# A nanobody against RNA polymerase subunit sigma-24

This site on RNA polymerase subunit sigma-24 from Verrucomicrobiota posed a problem of mixed chemistry. Its helices placed charged arginines beside nonpolar leucines, and a neighboring loop offered exposed backbone. A binder had to cover the nonpolar surface while compensating any polar groups it took out of water. All structures and outcomes here came from computer prediction, and none was measured in a laboratory.

Target sequence: MEHAESLFQTHSGSGDALSEDRIFERTWAETLVTGGLDRLAAFYKTEGKEKLFEELRVFLPGSEAPLPSYAALAVRLGTQESTLRSHVTRLRARYREALREEVRHTVQTDGEVDAELRELLRVLTAS

Starting nanobody sequence: QVQLVESGGGSVQAGGSLRLSCAASGYTFSDYIVGWFRQAPGKEREGVAALSGSNGKTYYADSVKGRFTVSLDNAKNTVYLQMNSLKPEDTALYYCAANFAVYIQGLDENYFDYWGQGTQVTVSA

The two are predicted to dock like this:
């Protein structure tokens, strides 16, 4: 090889190959998450709701900040808590759709999207 | 549209067992985290247990660890809460809740966007 090359490197190999597979897998997943967020941000901008998106972004993946209290956030935004919860539920549902669209770009056929999305979720939620 | 229906509540004497069920329609649990919450009279609603359908990870409140077990039956698209060694303090309205699995933060109810109507559990001394 190429197997001779593999021999020179593969004693680092099965453990290192598994580690490299996990790194590639993680990078793939993070790229899709970021792409989904960008797609969602663009959608909210075209709807004239970019300020709403920025205020609620903390409720999406990739934020390490603690979730704000809905009561406190509702006061700050001058709205009712129930309205805010509806906005967040819709935002999260739209993110799922955006993430699905990102996944569609990574598969050969539309029929593969659901399986690939499940694989993405497995990687993102692996302990 | 995600819809959740709880069942299995009832009355039982202390030390007894109950199994709650949460059946979903409109999606499969493999993409979701599903949680159990409870609200006792005069108290705030609290997280009890949760299970991520994507990786099988489970979360438990300290007050129920070792007594309650959350599990998933993929074939029936149903999450169960097995409650053993029940105490009067476990008396509450129990809710099933769910969200897209990517939101993994344990038992904080604000990560759960979809909720059932609740099922009553009553534990007599």
């Amino acid at each position: 090889m190429e197997h001779a090359e593999s021999l020179f490197q593969t004693h680092s190999g099965s453990g290192d190959a598994l580690s490299e597979d996990r790194i590639f897998e993680r990078t793939w997943a993070e790229t899709l998450v970021t792409g989904g967020l960008d797609r969602l941000a663009a959608f909210y901008k075209t709807e004239g709701k970019e300020k709403l998106f920025e205020e609620l972004r903390v409720f999406l993946p990739g934020s390490e900040a603690p979730l704000p209290s809905y009561a406190a956030l509702a006061v700050r935004l001058g709205t009712q808590e129930s309205t805010l919860r509806s906005h967040v539920t819709r935002l999260r549902a739209r993110y799922r759709e955006a993430l699905r669209e990102e996944v569609r770009h990574t598969v050969q056929t539309d029929g593969e999207v659901d399986a690939e999305l499940r694989e993405l979720l497995r990687v993102l939620t692996a302990s | 549209q995600v819809q959740l229906v709880e069942s299995g509540g009832g009355s039982v004497q202390a030390g007894g067992s109950l199994r709650l069920s949460c059946a979903a329609s409109g999606y499969t649990f493999s993409d979701y985290i599903v949680g159990w919450f409870r609200q006792a009279p005069g108290k705030e609603r609290e997280g009890v247990a949760a299970l991520s359908g994507s990786n099988g990870k489970t979360y438990y409140a300290d007050s129920v660890k070792g007594r309650f077990t959350v599990s998933l039956d993929n074939a029936k698209n149903t999450v169960y809460l097995q409650m053993n060694s029940l105490k009067p303090e476990d008396t509450a309205l129990y809710y099933c809740a769910a969200n897209f699995a990517v939101y993994i933060q344990g038992l904080d109810e604000n990560y759960f966007d979809y909720w059932g109507q609740g099922t009553q559990v009553t534990v007599s001394a």

Residues were numbered sequentially along each chain, without an antibody numbering scheme. At the start, the binder's CDR1 loop paired D31 with target R96, and its CDR2 lay against target L121 and T125. In CDR3, binder F100 rested on target R96, L99 and L121, while binder N110 and D113 met target R85, T89 and R92.

Trial 1. N99W+V102L+Q105R gave a far better predicted binder and became the best design so far. In CDR3, W99 lay against target R92, which asparagine had only grazed. L102 met target T125, whereas valine had touched target P61 and L121, and R105 gained a hydrogen bond to the backbone of target S63. The pose shifted, bringing binder F100 onto target P61 and Y95. Binder Y103 left target L60 and P61 to bond with the backbone of target L124, and binder N55 lost a hydrogen bond to target T125. The larger side chains may have filled the site better, but no single swap could be credited.

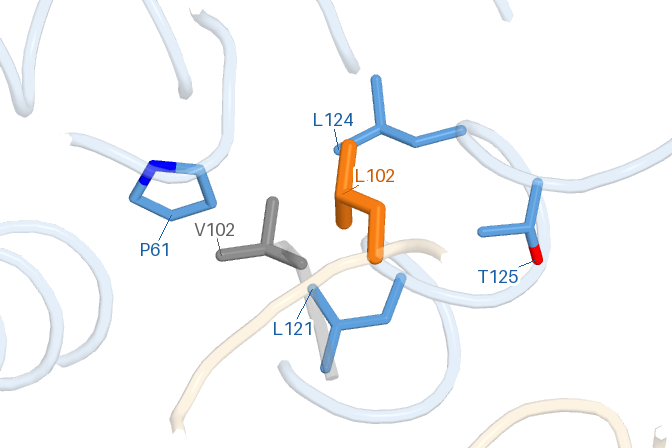
V102L near target P61, L121, L124 and T125, with the old side chain gray, the new one orange and target residues blue. Only one of the repeated predictions is pictured each time, with dashes for its possible hydrogen bonds; the text follows the consensus of the predictions, so the two can differ.

Trial 2. Y111Q was predicted to diminish binding greatly and was set aside. This CDR3 tyrosine had rested on target L67 and made a backbone hydrogen bond to target R92. With glutamine, the binder could not be placed reliably. Lost ring packing may have mattered in this sequence context, although the contacts did not establish a cause.

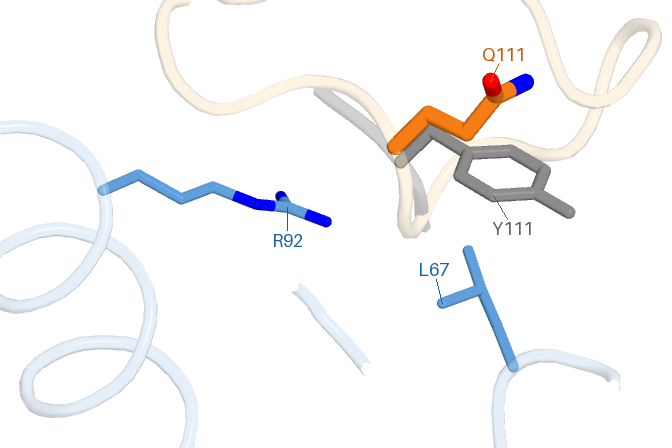
Y111Q with target L67 and R92.

Trial 3. N55S+Y111D+D113A made a much poorer predicted binder and was dropped. No dependable pose emerged. N55 in CDR2 had only brushed target T125, but Y111 had covered target L67, and D113 had formed a hydrogen bond with target T89 and a salt bridge with target R92. Alanine could supply neither polar interaction, a plausible cost that could not be separated from the other swaps.

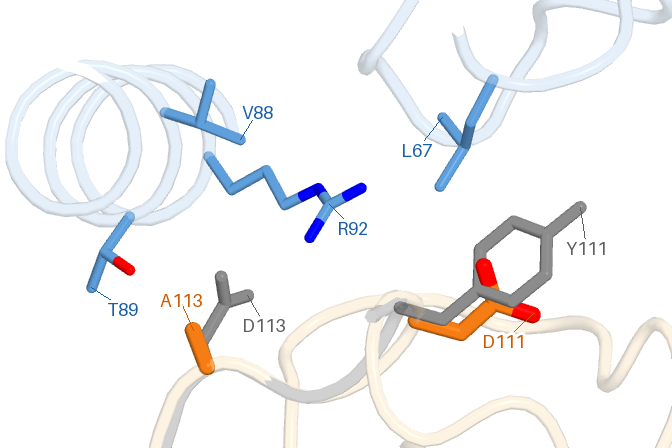
D113A+Y111D laid onto the earlier design's pose, with target L67, V88, T89 and R92.

Trial 4. F100L+R105H+N110D sharply diminished predicted binding and was not kept. The ring of F100 had nestled among target P61, Y95, R96 and L99, while R105 and N110 had formed hydrogen bonds to target S63 and R85, respectively. Leucine may have been too small to span the ring's patch, but the variant's placement was too uncertain to show this.

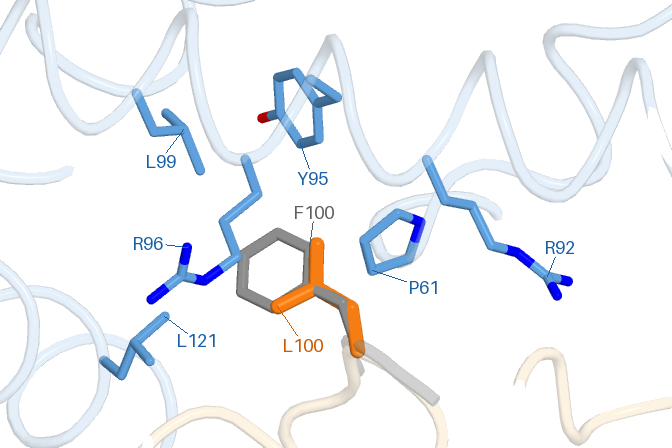
F100L laid onto the earlier design's pose, among target P61, R92, Y95, R96, L99 and L121.

Trial 5. With Y32E+N55H+Y103L, the design was a far poorer predicted binder, and the swaps were discarded. Y32 in CDR1 had leaned on target R96, and Y103 had bonded to the backbone of target L124 while touching target T125. No convincing complex formed, even though glutamate could in principle pair with arginine. Losing aromatic surface or a side-chain hydrogen-bond donor may have contributed.

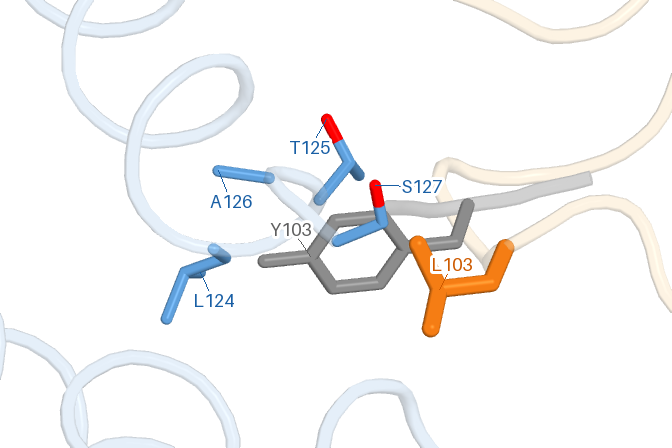
Y103L beside target L124, T125, A126 and S127.

Trial 6. S30K+Y32W+F100L was predicted to diminish binding severely, so the best design so far stood. The variant had no reliable pose. Lysine put a positive charge where S30 had skimmed target R118, and tryptophan enlarged the ring that had met target R96. F100L had now appeared in two losing combinations, which suggested a need for phenylalanine without isolating it.

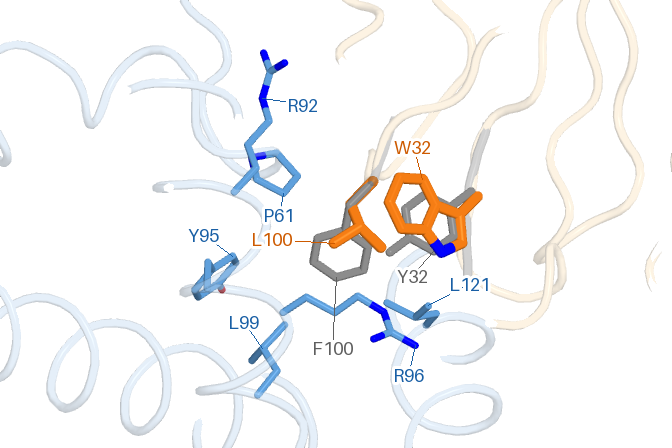
F100L+Y32W laid onto the earlier design's pose, with target P61, R92, Y95, R96, L99 and L121.

Trial 7. S54V was predicted to boost binding and was carried forward. The CDR2 serine had made only glancing contact with target L121 and T125, whereas valine settled against that leucine. Because the swap came alone, the gain belonged to it. A branched hydrocarbon probably covered the target's nonpolar side chain better than a small hydroxyl-bearing one could.

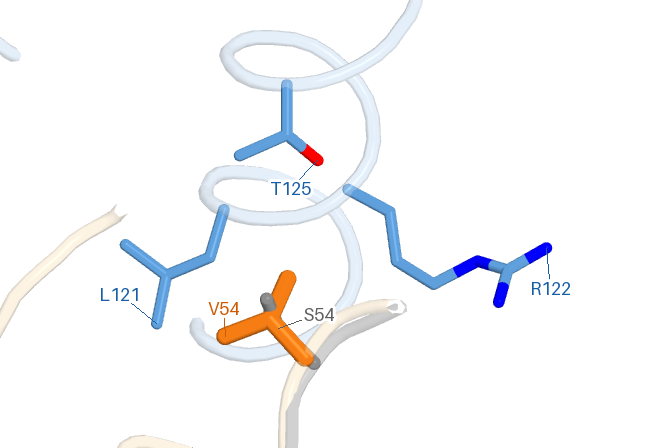
S54V with target L121, R122 and T125.

Trial 8. W99D+Y103P+R105Q produced a much poorer predicted binder and was rejected. W99 had lain along target R92, Y103 had bonded to the backbone of target L124, and R105 had reached the backbone of target S63, E64 and A65. No trustworthy pose remained. Aspartate removed a broad packing surface, and proline, which restricts the backbone and donates no hydrogen bond, may have reshaped CDR3.

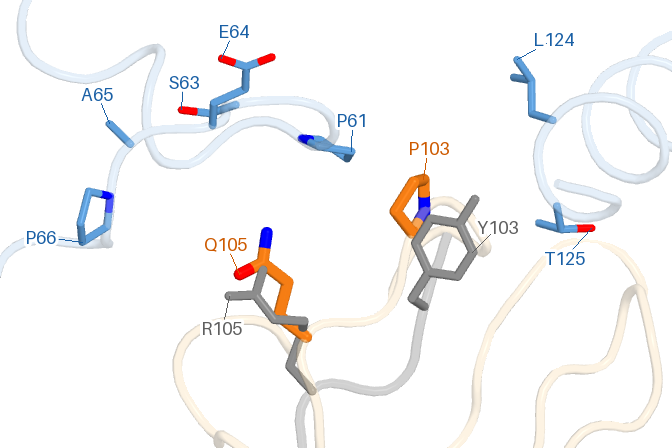
Y103P+R105Q with target P61, S63, E64, A65, P66, L124 and T125.

Trial 9. Y27F+D31N+N110G greatly diminished predicted binding and was left behind. Binder position 27 had no lasting target contact with either ring. N31 replaced the salt bridge to target R96 with a hydrogen bond and touched target L117 instead of L121. G110 lost the hydrogen bond to target R85. Weaker pairing with these arginines was a reasonable explanation, and new packing of binder L102 on target L121 did not compensate.

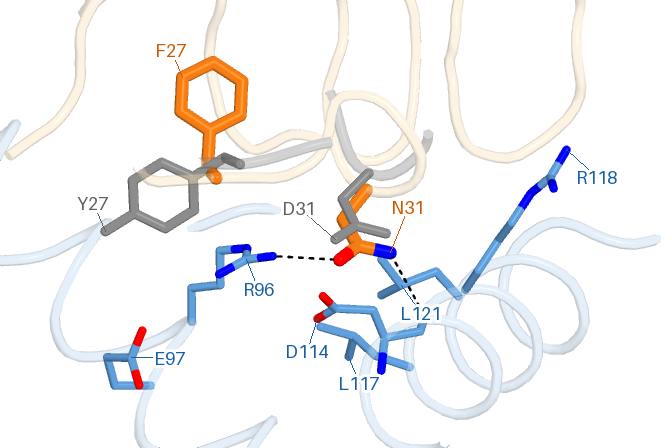
D31N+Y27F with target R96, E97, D114, L117, R118 and L121.

Trial 10. R105N left predicted binding about the same, and arginine was retained. The shorter asparagine gave up the hydrogen bonds to the target's loop backbone and merely grazed target E64 and A65. Meanwhile, binder Y103 met target E64, and binder N110 added a backbone hydrogen bond to target R85. Either these gains offset the loss or the arginine's bonds had contributed little.

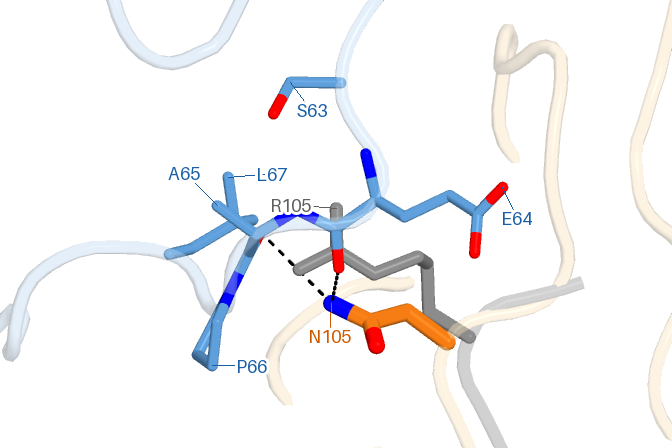
R105N beside target S63, E64, A65, P66 and L67.

Trial 11. Y27M+E109D+Y111Q yielded a better predicted binder and became the best design so far. Binder positions 27 and 109 had no persistent target contact before or after. Q111 preserved the tyrosine's contacts while adding packing on target F59 and a side-chain hydrogen bond to target R92. Binder R105 also reached target L67, and binder N110 gained a backbone bond to target R85. A flexible amide could plausibly serve both nonpolar and charged neighbors. Yet Y111Q alone had fared very badly in trial 2, so its effect apparently depended on Y27M, E109D or the earlier S54V, in a way the contacts did not explain.

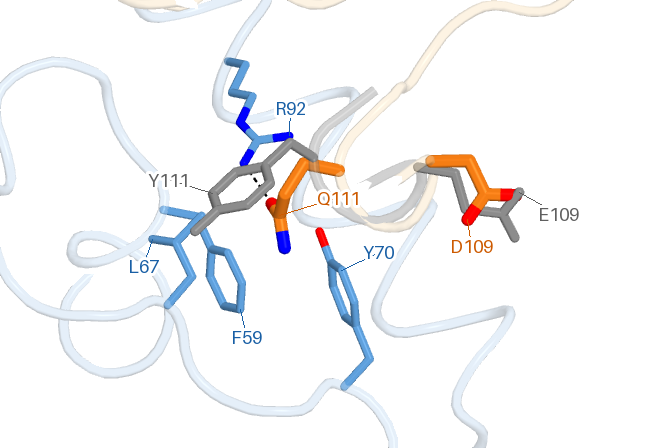
Y111Q+E109D with target F59, L67, Y70 and R92.

Trial 12. Y32Q+F100E+Q111E was a far poorer predicted binder and was not adopted. It could not be positioned with confidence. The swaps removed the ring of Y32 from target R96 and put acids where F100 had met target P61, Y95, R96, L99 and L121 and where Q111 had met target F59, L67 and R92. Burying charge against so much nonpolar surface probably cost more than the nearby arginines could repay.

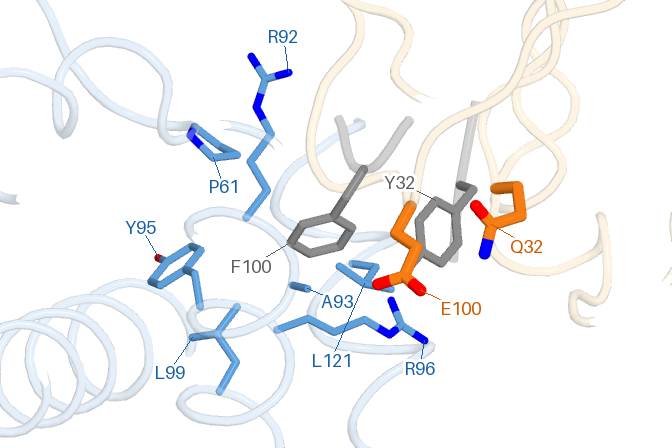
F100E+Y32Q among target P61, R92, A93, Y95, R96, L99 and L121.

Trial 13. D31E+W99D+Q111Y was predicted to diminish binding steeply and was dropped. In a shifted pose, E31 paired with target R100 instead of R96 and came close to the like charge of target D114. D99 took up a salt bridge with target R96, but the tryptophan's packing on target R92 was gone. Y111 kept only target L67, and binder F100 slipped off target P61. The new ion pairs seemed a poor exchange for the earlier fit.

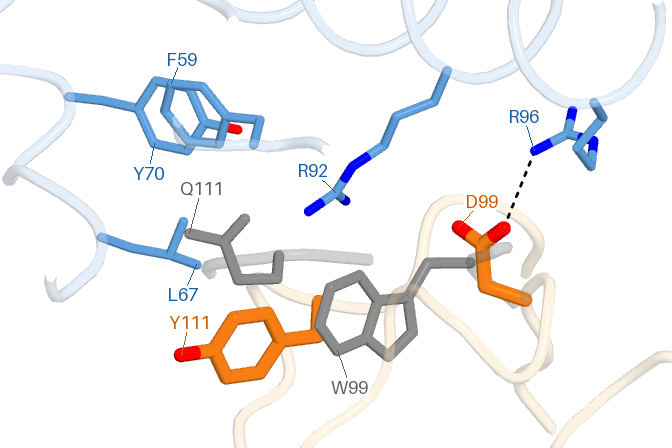
Q111Y+W99D with target F59, L67, Y70, R92 and R96.

Trial 14. W99S+N110D+Q111Y gave a much poorer predicted binder, leaving the best design so far unchanged. D110 formed a salt bridge with target R85 in place of the asparagine's hydrogen bonds and touched target Y70. However, S99 scarcely reached target R92, and Y111 lost the glutamine's bonds to that arginine and its contact with target F59. The looser hold on target R92 may have outweighed the added charge pair.

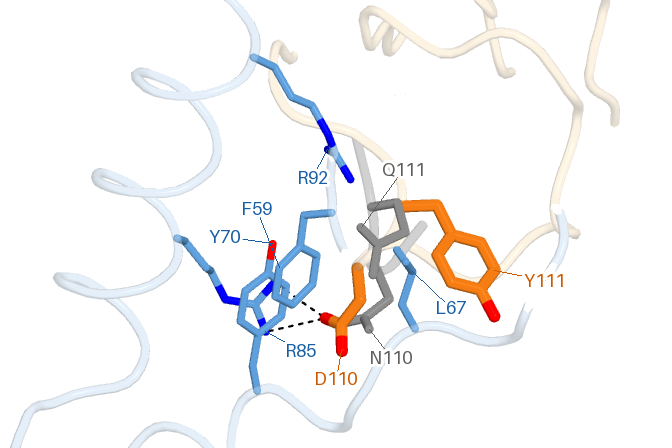
Q111Y+N110D with target F59, L67, Y70, R85 and R92.

Trial 15. After R105Q+Q111Y+D113S, predicted binding was greatly diminished, and none of the swaps was kept. Q105 still bonded to the backbone of target S63 but left target L67. Y111 lost target F59 and the side-chain bond to target R92. S113 released target T89 and offered target R92 a hydrogen bond instead of a salt bridge. Weaker engagement of this arginine was again a likely contributor.

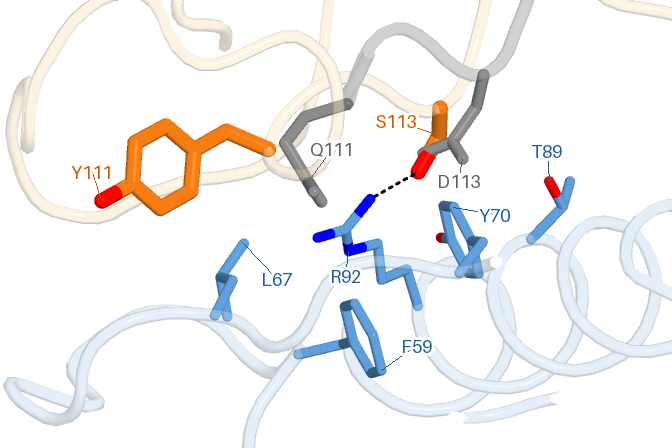
Q111Y+D113S with target F59, L67, Y70, T89 and R92.

Trial 16. Y103R made no appreciable difference to predicted binding, so tyrosine stayed. Arginine preserved the hydrogen bond to the backbone of target L124 and the packing on target T125. It added a bond to the latter's backbone and a salt bridge with target E64. A long hydrogen-bond donor seemed sufficient here, and the extra polar contacts perhaps only repaid the cost of shedding water.

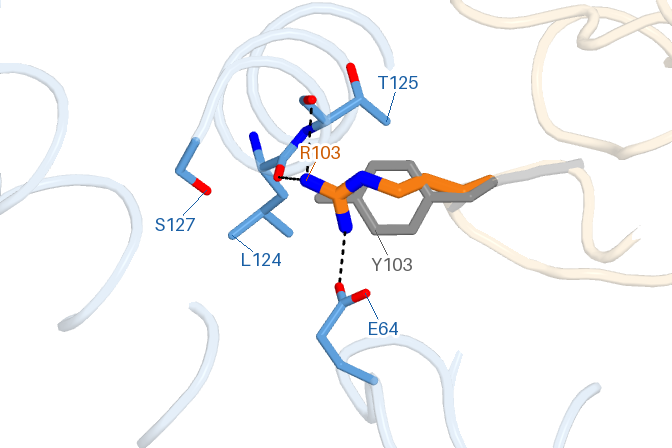
Y103R beside target E64, L124, T125 and S127.

Trial 17. Y103W+R105Q+D113N resulted in a far poorer predicted binder and was set aside. The binder moved, with W103 lying on target P61 and L124 without the earlier backbone bond, and Q105 losing regular contact. N113 still touched target T89 and R92 but made neither the hydrogen bond nor the salt bridge. As asparagine resembles aspartate in size, this was consistent with a role for the charge, although the other swaps clouded the comparison.

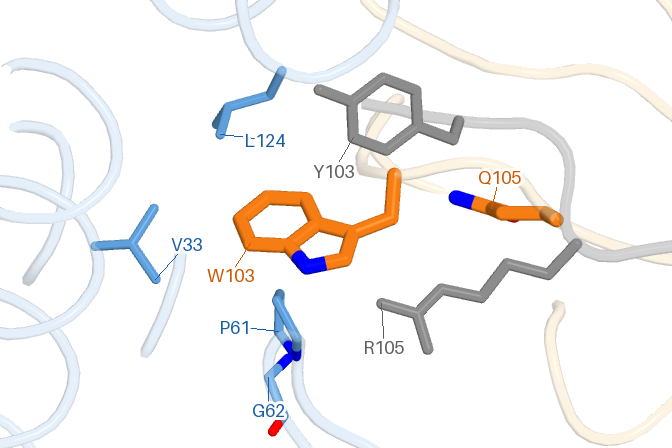
Y103W+R105Q with the old binder laid onto the new pose, near target V33, P61, G62 and L124.

Trial 18. A101I was predicted to diminish binding by a wide margin and was rejected. The CDR3 alanine had lightly touched target P61, whereas isoleucine found no stable partner. As the pose shifted, binder F100 left target P61, binder L102 moved from target T125 to L121, and binder Y103 lost its bond to target L124. New bonds from binder R105 to the backbone of target V58 and A65 did not make up for this. The added bulk probably displaced the surrounding loop.

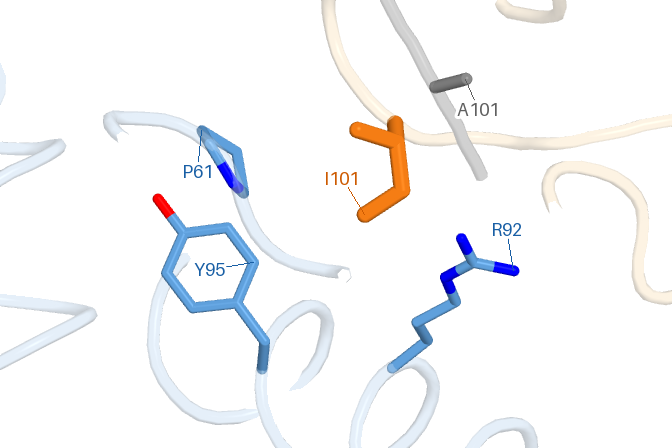
A101I with target P61, R92 and Y95.

The best design overall came from trial 11. It carried Y27M+S54V+N99W+V102L+Q105R+E109D+Y111Q and was a far better predicted binder than the start, with a confidently modelled interface.

Final nanobody sequence: QVQLVESGGGSVQAGGSLRLSCAASGMTFSDYIVGWFRQAPGKEREGVAALSGVNGKTYYADSVKGRFTVSLDNAKNTVYLQMNSLKPEDTALYYCAAWFALYIRGLDDNQFDYWGQGTQVTVSA

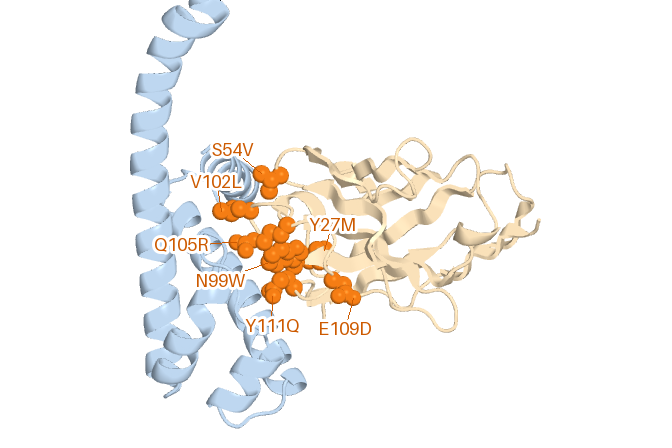
The whole final complex, with the target pale blue, the binder pale orange and side chains that differ from the start as orange spheres.

The predictions favored a nonpolar center built mainly from CDR3. Aromatic F100 spanned target P61, Y95, R96, L99 and L121, and aliphatic L102 covered target P61, L124 and T125. Single swaps gave the clearest support to a small alanine at binder position 101 and to valine at position 54, against target L121.

Around that center, the predictions favored both covering the target's arginines and pairing with them. Target R92 took the broad ring of binder W99, the acid of D113 and the amide of Q111, although glutamine was favored only alongside other swaps. Target R96 took the binder's acidic D31 and aromatic Y32, and target R85 took the amide of binder N110. Most of these preferences rested on combined swaps. The edges were more tolerant, accepting tyrosine or arginine at binder position 103 and arginine or asparagine at 105.

The changes to avoid, as far as the predictions went, were added bulk at binder position 101 and combinations that removed the rings at 32, 99 or 100 or the negative charge at 31 or 113. Despite the target's many arginines, designs that replaced the interface's rings with acids were consistently poorer predicted binders.